# An antibody meets an acidic loop on a Rhodococcus regulator

The surface covered by this antibody centred on an exposed loop of a Rhodococcus transcriptional regulator. Acidic and hydrophobic side chains alternated along the loop, flanked by aromatic rings from a neighbouring helix and strand.

The target, possibly one domain of the protein: MSADSDLPRHPLLGLDDVVHQKTRLAILTLLGDGIEVDFSFLRSTLGLTDGNLGRHLEILATAGYIAVRKSYNGRRVLSWVRITESGRLALAAEANALRALLHPFTAPLTPGGEQHPD

The starting Fv: VH: EVQLVESGGGLVQPGGSLRLSCAASGFIFSLYPMHWVRQAPGKGLEWVASINLQDGKIYYADSVKGRFTISADTSKNTAYLQMNSLRAEDTAVYYCARSSSSKYYYGLLPYWGQGTLVTVSS VL: DIQMTQSPSSLSASVGDRVTITCRASQSISDDLAWYQQKPGKAPKLLIYSADRLRSGVPSRFSGSRSGTDFTLTISSLQPEDFATYYCQQTYSYPLTFGQGTKVEIK

This is the structural model for those sequences.
Amino acid sequence: MSADSDLPRHPLLGLDDVVHQKTRLAILTLLGDGIEVDFSFLRSTLGLTDGNLGRHLEILATAGYIAVRKSYNGRRVLSWVRITESGRLALAAEANALRALLHPFTAPLTPGGEQHPD
Amino acid sequence: EVQLVESGGGLVQPGGSLRLSCAASGFIFSLYPMHWVRQAPGKGLEWVASINLQDGKIYYADSVKGRFTISADTSKNTAYLQMNSLRAEDTAVYYCARSSSSKYYYGLLPYWGQGTLVTVSS
Amino acid sequence: DIQMTQSPSSLSASVGDRVTITCRASQSISDDLAWYQQKPGKAPKLLIYSADRLRSGVPSRFSGSRSGTDFTLTISSLQPEDFATYYCQQTYSYPLTFGQGTKVEIK
């Protein structure tokens, strides 16, 4: 690993704004298996409107983190969503940044003591 | 991220019982069907049982129906396989596996645990 | 029940070879077929789903195809890390069933 460019900074500075948004993070987590899922599954699982989900998918696709393909089931168009290699890496990077951010607050409490960042 | 850890395997005599556990982490447990797949030494993969926590449906291989029971405890993020009336042919490594949360892929197995060995012999 | 018949049972190949493994379903399963790689002492790893969809993160030298009830896994240029046993699995209906496996040995 290269030297100082890869050293952790404050965890908030390591967060990817595209990935960190709660809805888009949830979408990527559901896609993290590396398996494509359909639009209606994402919408129902996350409790979103069609427009809201559609907007977030456009943002993720523009960033190159997902790919969308269409198929037909009778008269209905099905949109299928999968995570790309870039999206997998971005999700992994977000998870690492969040782990670093949250580490001091996940340490067990000592009896009668204070919570301390470790 | 996604982790499945089996435990509870061991040596047991024919006719005995054993309960396997699959501790899950790194995902919302109730969204995903859970499965048990076994592999006898030097042999191929054989599906054993499945439970879908969203709709409560449970399925068993014919070879284990009436002897094995799959269950889950969502408060512990743990799936179980209760194995009764064990036979020598049940000797295998038992894997737990998690499918996709999409109904199109309930039979697809992107994540597997490390396996736990069950040996049924006198 | 749907039987999955894999061939060959084993094969030996050199690094760089194109390797082809086939799997036949005893009845129509649509595209609901997966391919797994298993190395000794390890759990299977999903490579291909829906007959020809590459799981994100799997190397692009792996590919799948379907002709009717015949399914093919292809490794376009075999690498040393591809020494493993490969299984097909139908994901169409319960009971879920696997092929018997194909052991790929690298010389």

Every structure and outcome here was predicted by a model, and none was checked in the laboratory. Numbering is sequential along each chain. Antibody residues are marked heavy or light, and the rest belong to the target.

At the outset, CDR-H3 reached across the loop, D33 to D38, toward F41 and W80, with heavy R98 forming a salt bridge to D33. CDR-L2 and the adjoining framework met D33 through E36. Each step mutated the best design so far, the incumbent, and was judged against it.

## The heavy-chain loops

We began with heavy S100V/Y105G, and predicted binding was far weaker. In CDR-H3, heavy S100 had only grazed D33 and V37, whereas heavy Y105 had rested against I35, E36 and W80 and hydrogen-bonded to the E36 backbone. The variant could not be placed reliably. Losing the tyrosine was a plausible cause, though the valine may have contributed.

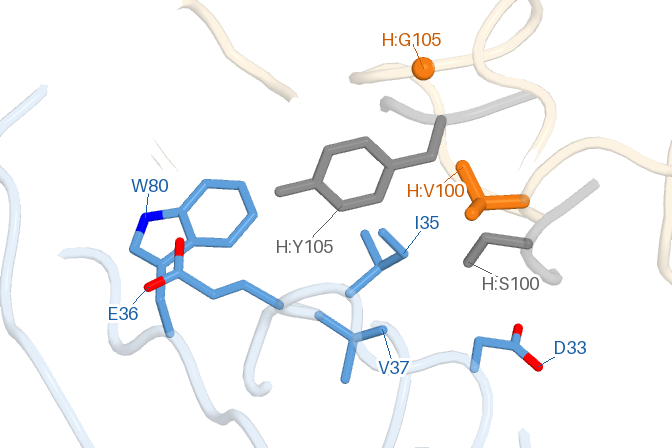
Heavy S100V/Y105G near D33, I35, E36, V37 and W80, with old side chains gray, new ones orange and target residues blue. Only one of the repeated predictions is pictured each time, with dashes for its possible hydrogen bonds; only those that persist from model to model count as bonds in the text.

Heavy L31R/P110Y also sharply reduced predicted binding. Heavy L31, in CDR-H1, had leaned on T45, and heavy P110, in CDR-H3, had just brushed D33. With no dependable model of the new complex, the effects of added charge, added bulk and a freer backbone could not be separated.

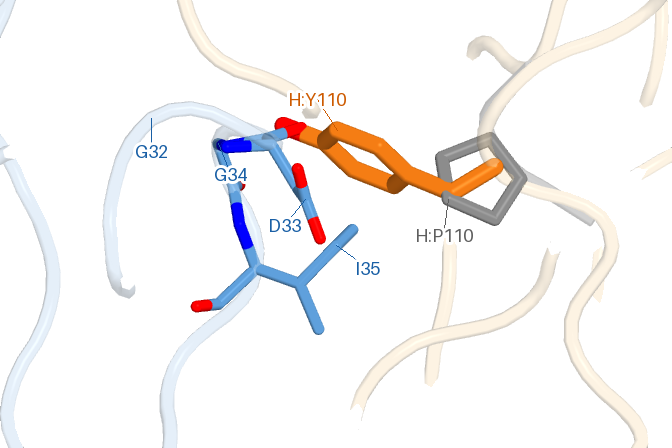
Heavy P110Y, laid onto the earlier design's pose, beside G32, D33, G34 and I35.

With heavy Y104G, predicted binding was essentially unchanged. This CDR-H3 ring had lain against D38 and W80, and glycine kept no stable contact, so that packing apparently contributed little. The starting design remained the incumbent.

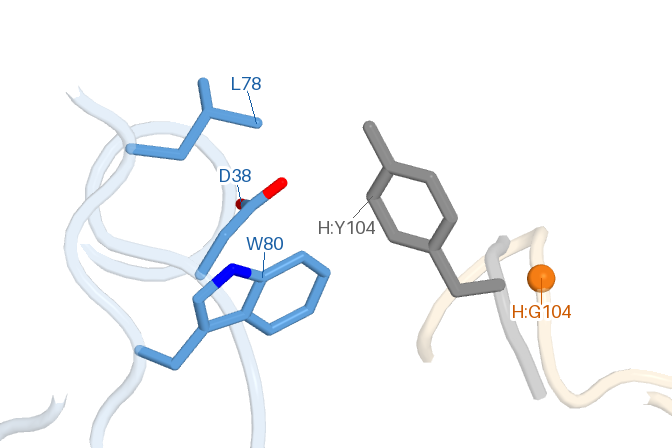
Heavy Y104G near D38, L78 and W80.

## The light chain at E36

Next came light Y49D, which left predicted binding much weaker. This framework tyrosine had covered I35 and E36 and hydrogen-bonded to the E36 backbone. No trustworthy placement emerged for the variant, but aspartate would have removed the ring and brought negative charge toward an acidic loop.

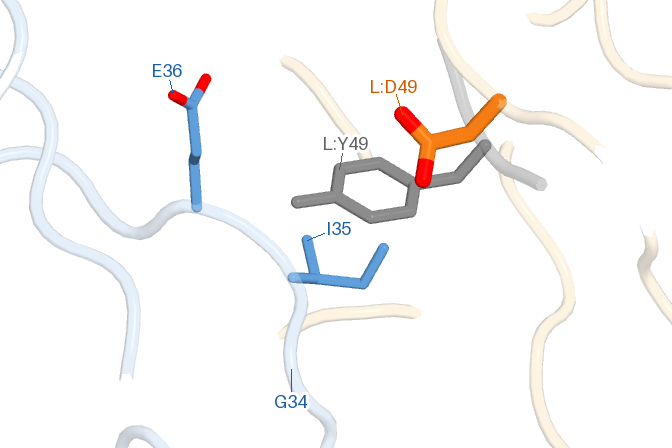
Light Y49D beside G34, I35 and E36.

What about the opposite charge? Light Y49K greatly reduced predicted binding too, again without a convincing complex. Charge complementarity seemed no substitute for the tyrosine's flat ring and backbone hydrogen bond.

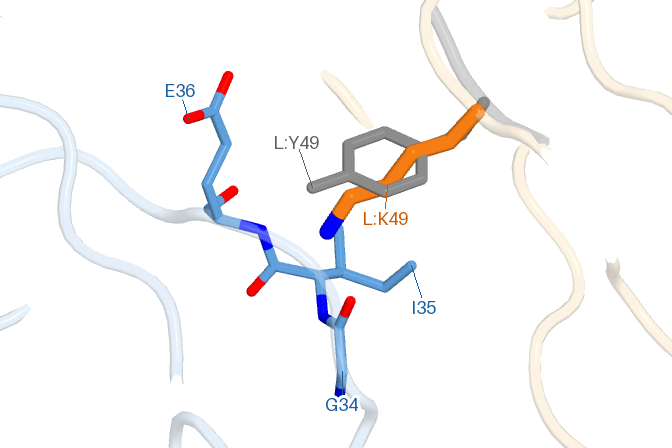
Light Y49K, superimposed on the earlier design's pose, beside G34, I35 and E36.

Heavy S99N with light R53Y made predicted binding weaker. Heavy position 99, in CDR-H3, had no lasting target contact before or after. Light R53, in CDR-L2, had formed a salt bridge with E36 despite lying against the positive R69; tyrosine kept only the R69 contact. Heavy S101 gained hydrogen bonds to D33 and the L30 backbone, and the bond from heavy Y105 moved from the E36 backbone to its side chain. These adjustments may have failed to repay the lost bridge.

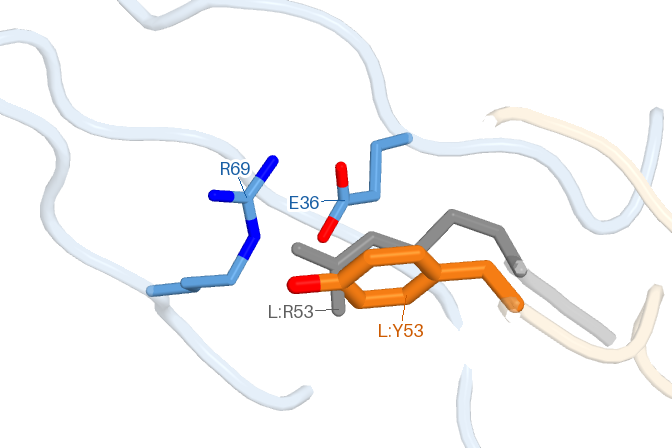
Light R53Y with E36 and R69.

## CDR-H3 at D38, F41 and W80

Heavy Y104F left predicted binding about the same, and the incumbent stayed. Phenylalanine met D38 and W80 just as tyrosine had. Together with the glycine result, this suggested that neither hydroxyl nor ring was essential.

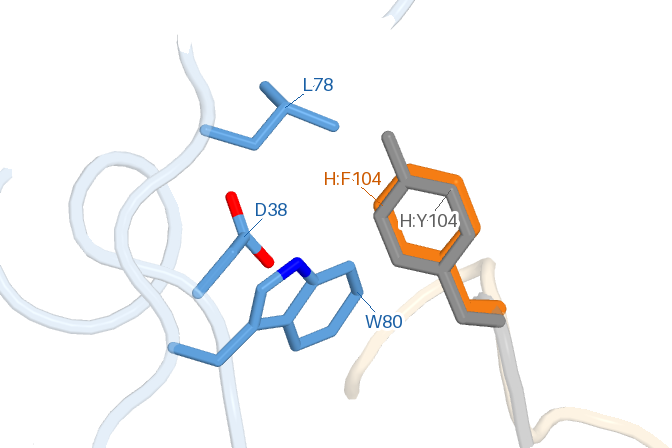
Heavy Y104F near D38, L78 and W80.

After heavy S101A/S102R, predicted binding was stronger. Heavy A101 kept the serine's contact with F41. Heavy S102 had scarcely reached V37, D38 and F41, but arginine lay against V37, F41 and W80 and formed a salt bridge with D38. Heavy Y104 and heavy Y105 let go of W80, while heavy P110 and light L46 settled against I35. A long side chain with a positive tip seemed well suited to an acid among hydrophobic neighbours, although this step did not isolate it. Both mutations entered the incumbent.

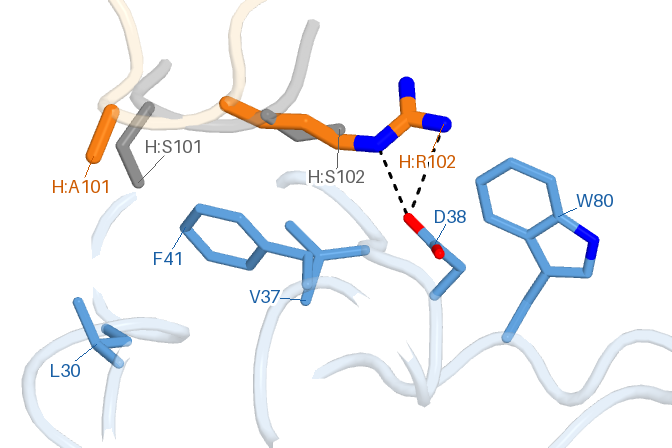
Heavy S101A/S102R among L30, V37, D38, F41 and W80.

Heavy Y32D/R102G then reduced predicted binding severely. Heavy Y32, in CDR-H1, had skimmed L30 and D33, and aspartate held no consistent contact. Glycine retained only a faint touch on F41 from the arginine's interactions. The antibody shifted: heavy F27 met T29 and L91 and heavy S100 bonded to D33, but heavy R98 lost its salt bridge, heavy P110 left I35, and heavy Y111 lost its bond to the G32 backbone. Removing an anchor, adding an acid near D33, or both could have been responsible.

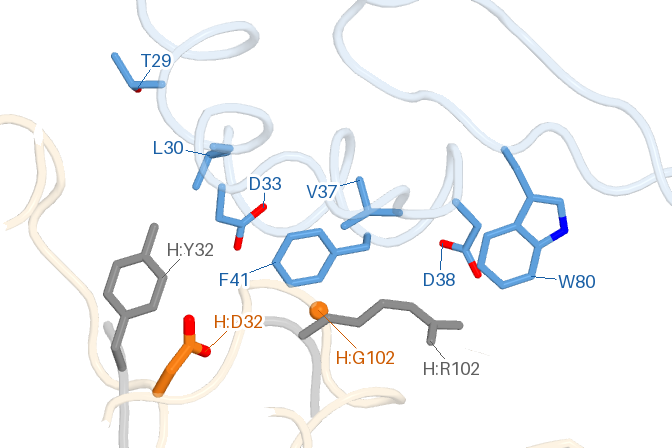
Heavy Y32D/R102G with T29, L30, D33, V37, D38, F41 and W80.

## In and around CDR-L2

Light S56A improved predicted binding and was carried forward. Alanine preserved both the packing against G34 and the backbone-to-backbone hydrogen bond with it, while giving up the serine's bond to the I83 backbone. The contacts alone did not explain the gain.

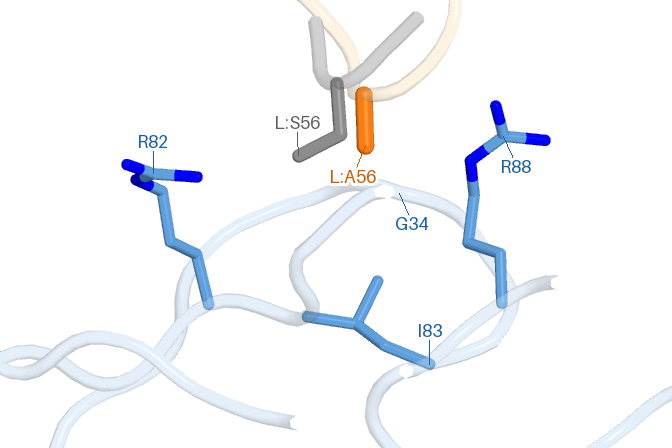
Light S56A near G34, R82, I83 and R88.

When heavy A101V and light A56V enlarged both alanines, predicted binding was weaker. The valines kept the respective contacts with F41 and G34, but heavy R102 came away from V37 and W80, and light L46 from I35. Branched side chains at either site may have nudged their neighbours out of position.

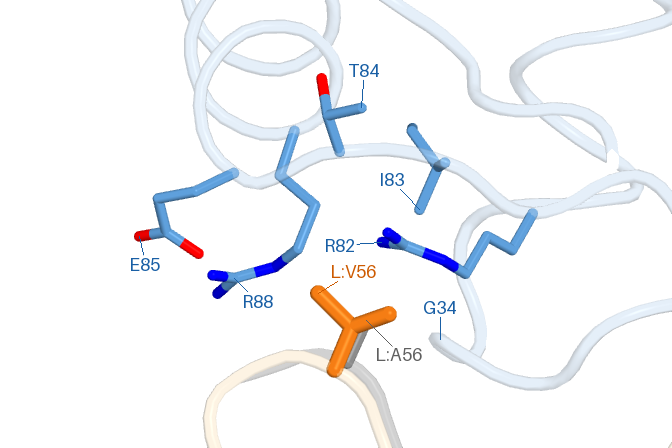
Light A56V near G34, R82, I83, T84, E85 and R88.

Light Y49F/R53H gave far weaker predicted binding. Phenylalanine still covered I35 and E36 but had no hydroxyl for the E36 backbone. Histidine, shorter than arginine and mostly neutral, hardly reached E36 or R69, and the salt bridge disappeared. Light A56 picked up I83, while heavy P110 and light L46 lost I35. Stripping polar partners from E36 was the likely cost, though neither mutation could be blamed alone.

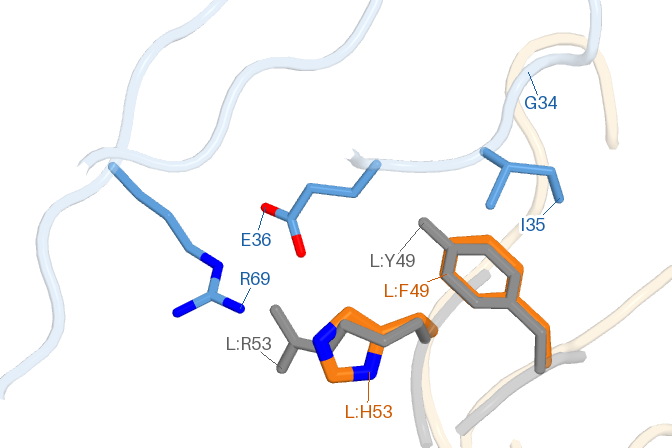
Light Y49F/R53H beside G34, I35, E36 and R69.

## CDR-H3 around D33

With heavy S100N/P110V, predicted binding was improved, giving a new incumbent. Where serine had only approached D33, the longer asparagine hydrogen-bonded to it. Valine also rested on D33, replacing the proline's contact with I35. Light L46 slipped off I35, and light Y49 stopped packing against E36 but kept its hydrogen bond. Together, the mutations seemed to enclose D33 more fully.

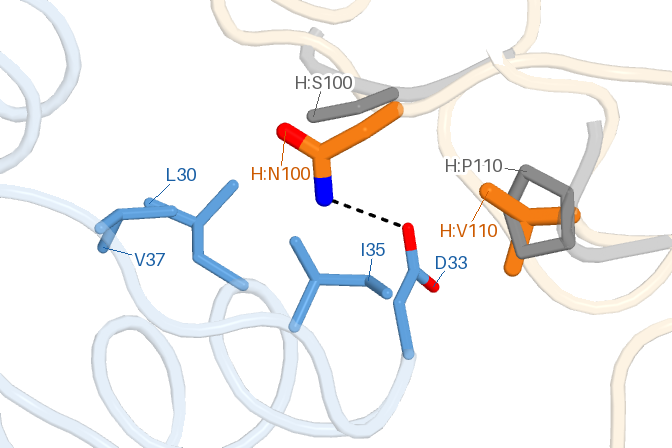
Heavy S100N/P110V near L30, D33, I35 and V37.

Heavy N100Y/R102W reduced predicted binding. Tyrosine traded the D33 hydrogen bond for one to the L30 backbone and spread over D33, V37 and F41. Tryptophan covered the same residues as arginine but could form no salt bridge with D38. Heavy Y111 gained a bond to D33, and heavy V110 lost contact there. Aromatic bulk apparently did not make up for well-matched polar partners at these aspartates.

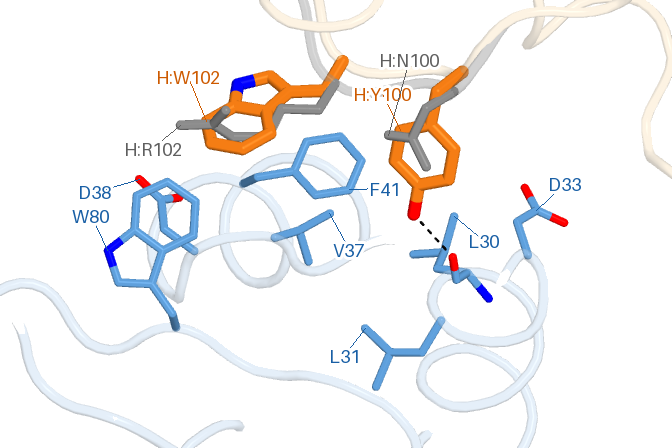
Heavy N100Y/R102W among L30, D33, V37, D38, F41 and W80.

## Both chains along the loop backbone

Light Y49L made predicted binding weaker. Leucine maintained the contact with I35 but could not bond to the E36 backbone, and light R53 lost its salt bridge with E36 as well. Hydrophobicity alone seemed insufficient, and the tyrosine may also have helped position its neighbour.

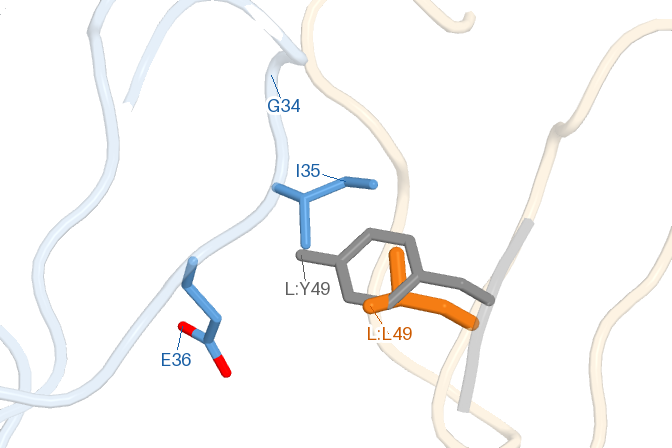
Light Y49L beside G34, I35 and E36.

Under heavy N100A with light R55Q, predicted binding was greatly reduced. Alanine gave up the hydrogen bond to D33. In CDR-L2, glutamine kept the arginine's bond to the D33 backbone but lost its contact with G34 and its charge. Heavy R102 also withdrew from V37 and W80, and heavy V110 from D33, suggesting that the loosening spread across the interface.

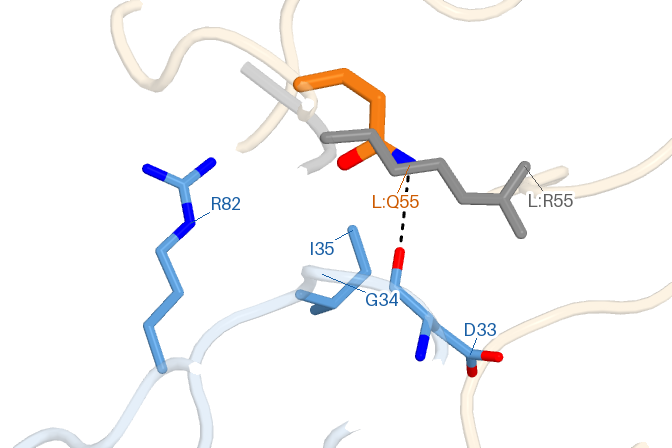
Light R55Q near D33, G34, I35 and R82.

Heavy A101L/Y105S left predicted binding much weaker. Leucine still met F41, but heavy R102 no longer did, perhaps through crowding. Serine lost the tyrosine's hold on I35 and the E36 backbone, and a new contact between heavy N100 and I35 evidently did not compensate. Either mutation could have done the damage.

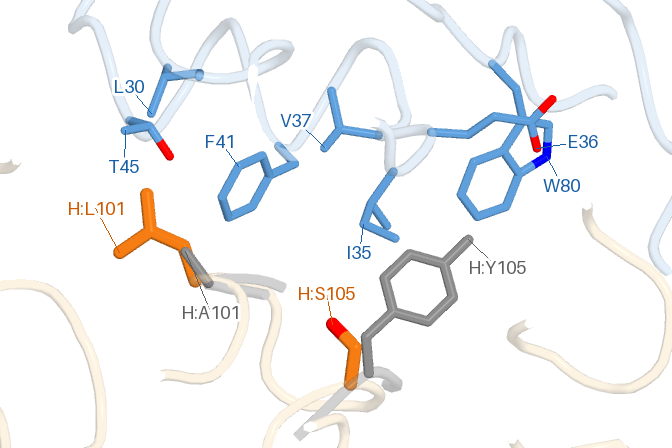
Heavy A101L/Y105S with I35, E36, V37, F41 and W80.

## The interface as a whole

The overall best design carried heavy S100N/S101A/S102R/P110V and light S56A. Its interface was modelled with confidence, and its predicted binding was far stronger than at the start.

Its sequence: VH: EVQLVESGGGLVQPGGSLRLSCAASGFIFSLYPMHWVRQAPGKGLEWVASINLQDGKIYYADSVKGRFTISADTSKNTAYLQMNSLRAEDTAVYYCARSNARKYYYGLLVYWGQGTLVTVSS VL: DIQMTQSPSSLSASVGDRVTITCRASQSISDDLAWYQQKPGKAPKLLIYSADRLRAGVPSRFSGSRSGTDFTLTISSLQPEDFATYYCQQTYSYPLTFGQGTKVEIK

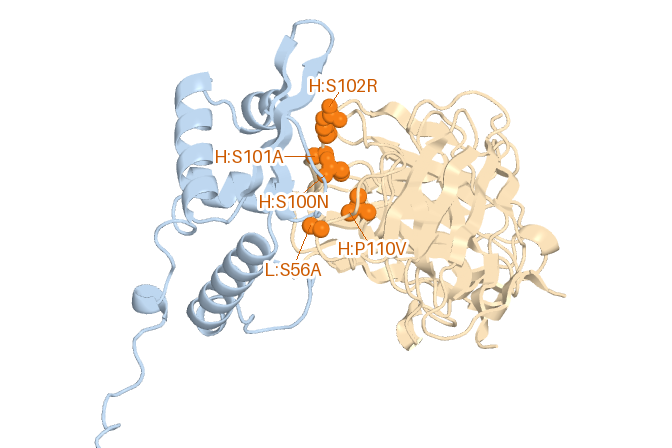
The whole final complex, with the target pale blue, the binder pale orange and side chains that differ from the start as orange spheres.

So what did this target want? The predictions favored an arginine for each acid in the loop: heavy R98 for D33, light R53 for E36, and heavy R102 for D38, where it also lay against V37, F41 and W80. Around D33, they preferred a hydrogen-bonding asparagine at heavy 100 together with a compact valine at heavy 110.

They also favored partners for the loop's backbone. Tyrosines at light 49 and heavy 105 covered I35 while bonding to E36, with the clearest evidence at light 49, which was mutated alone. Heavy Y111, light R55 and light A56 held the backbone from G32 to G34. Small alanines suited heavy 101 and light 56, while heavy 104 tolerated change.

The predictions argued against replacing the tyrosines at E36, exchanging the interface arginines for neutral residues, and adding bulk at the alanines, although much of that evidence came from paired mutations.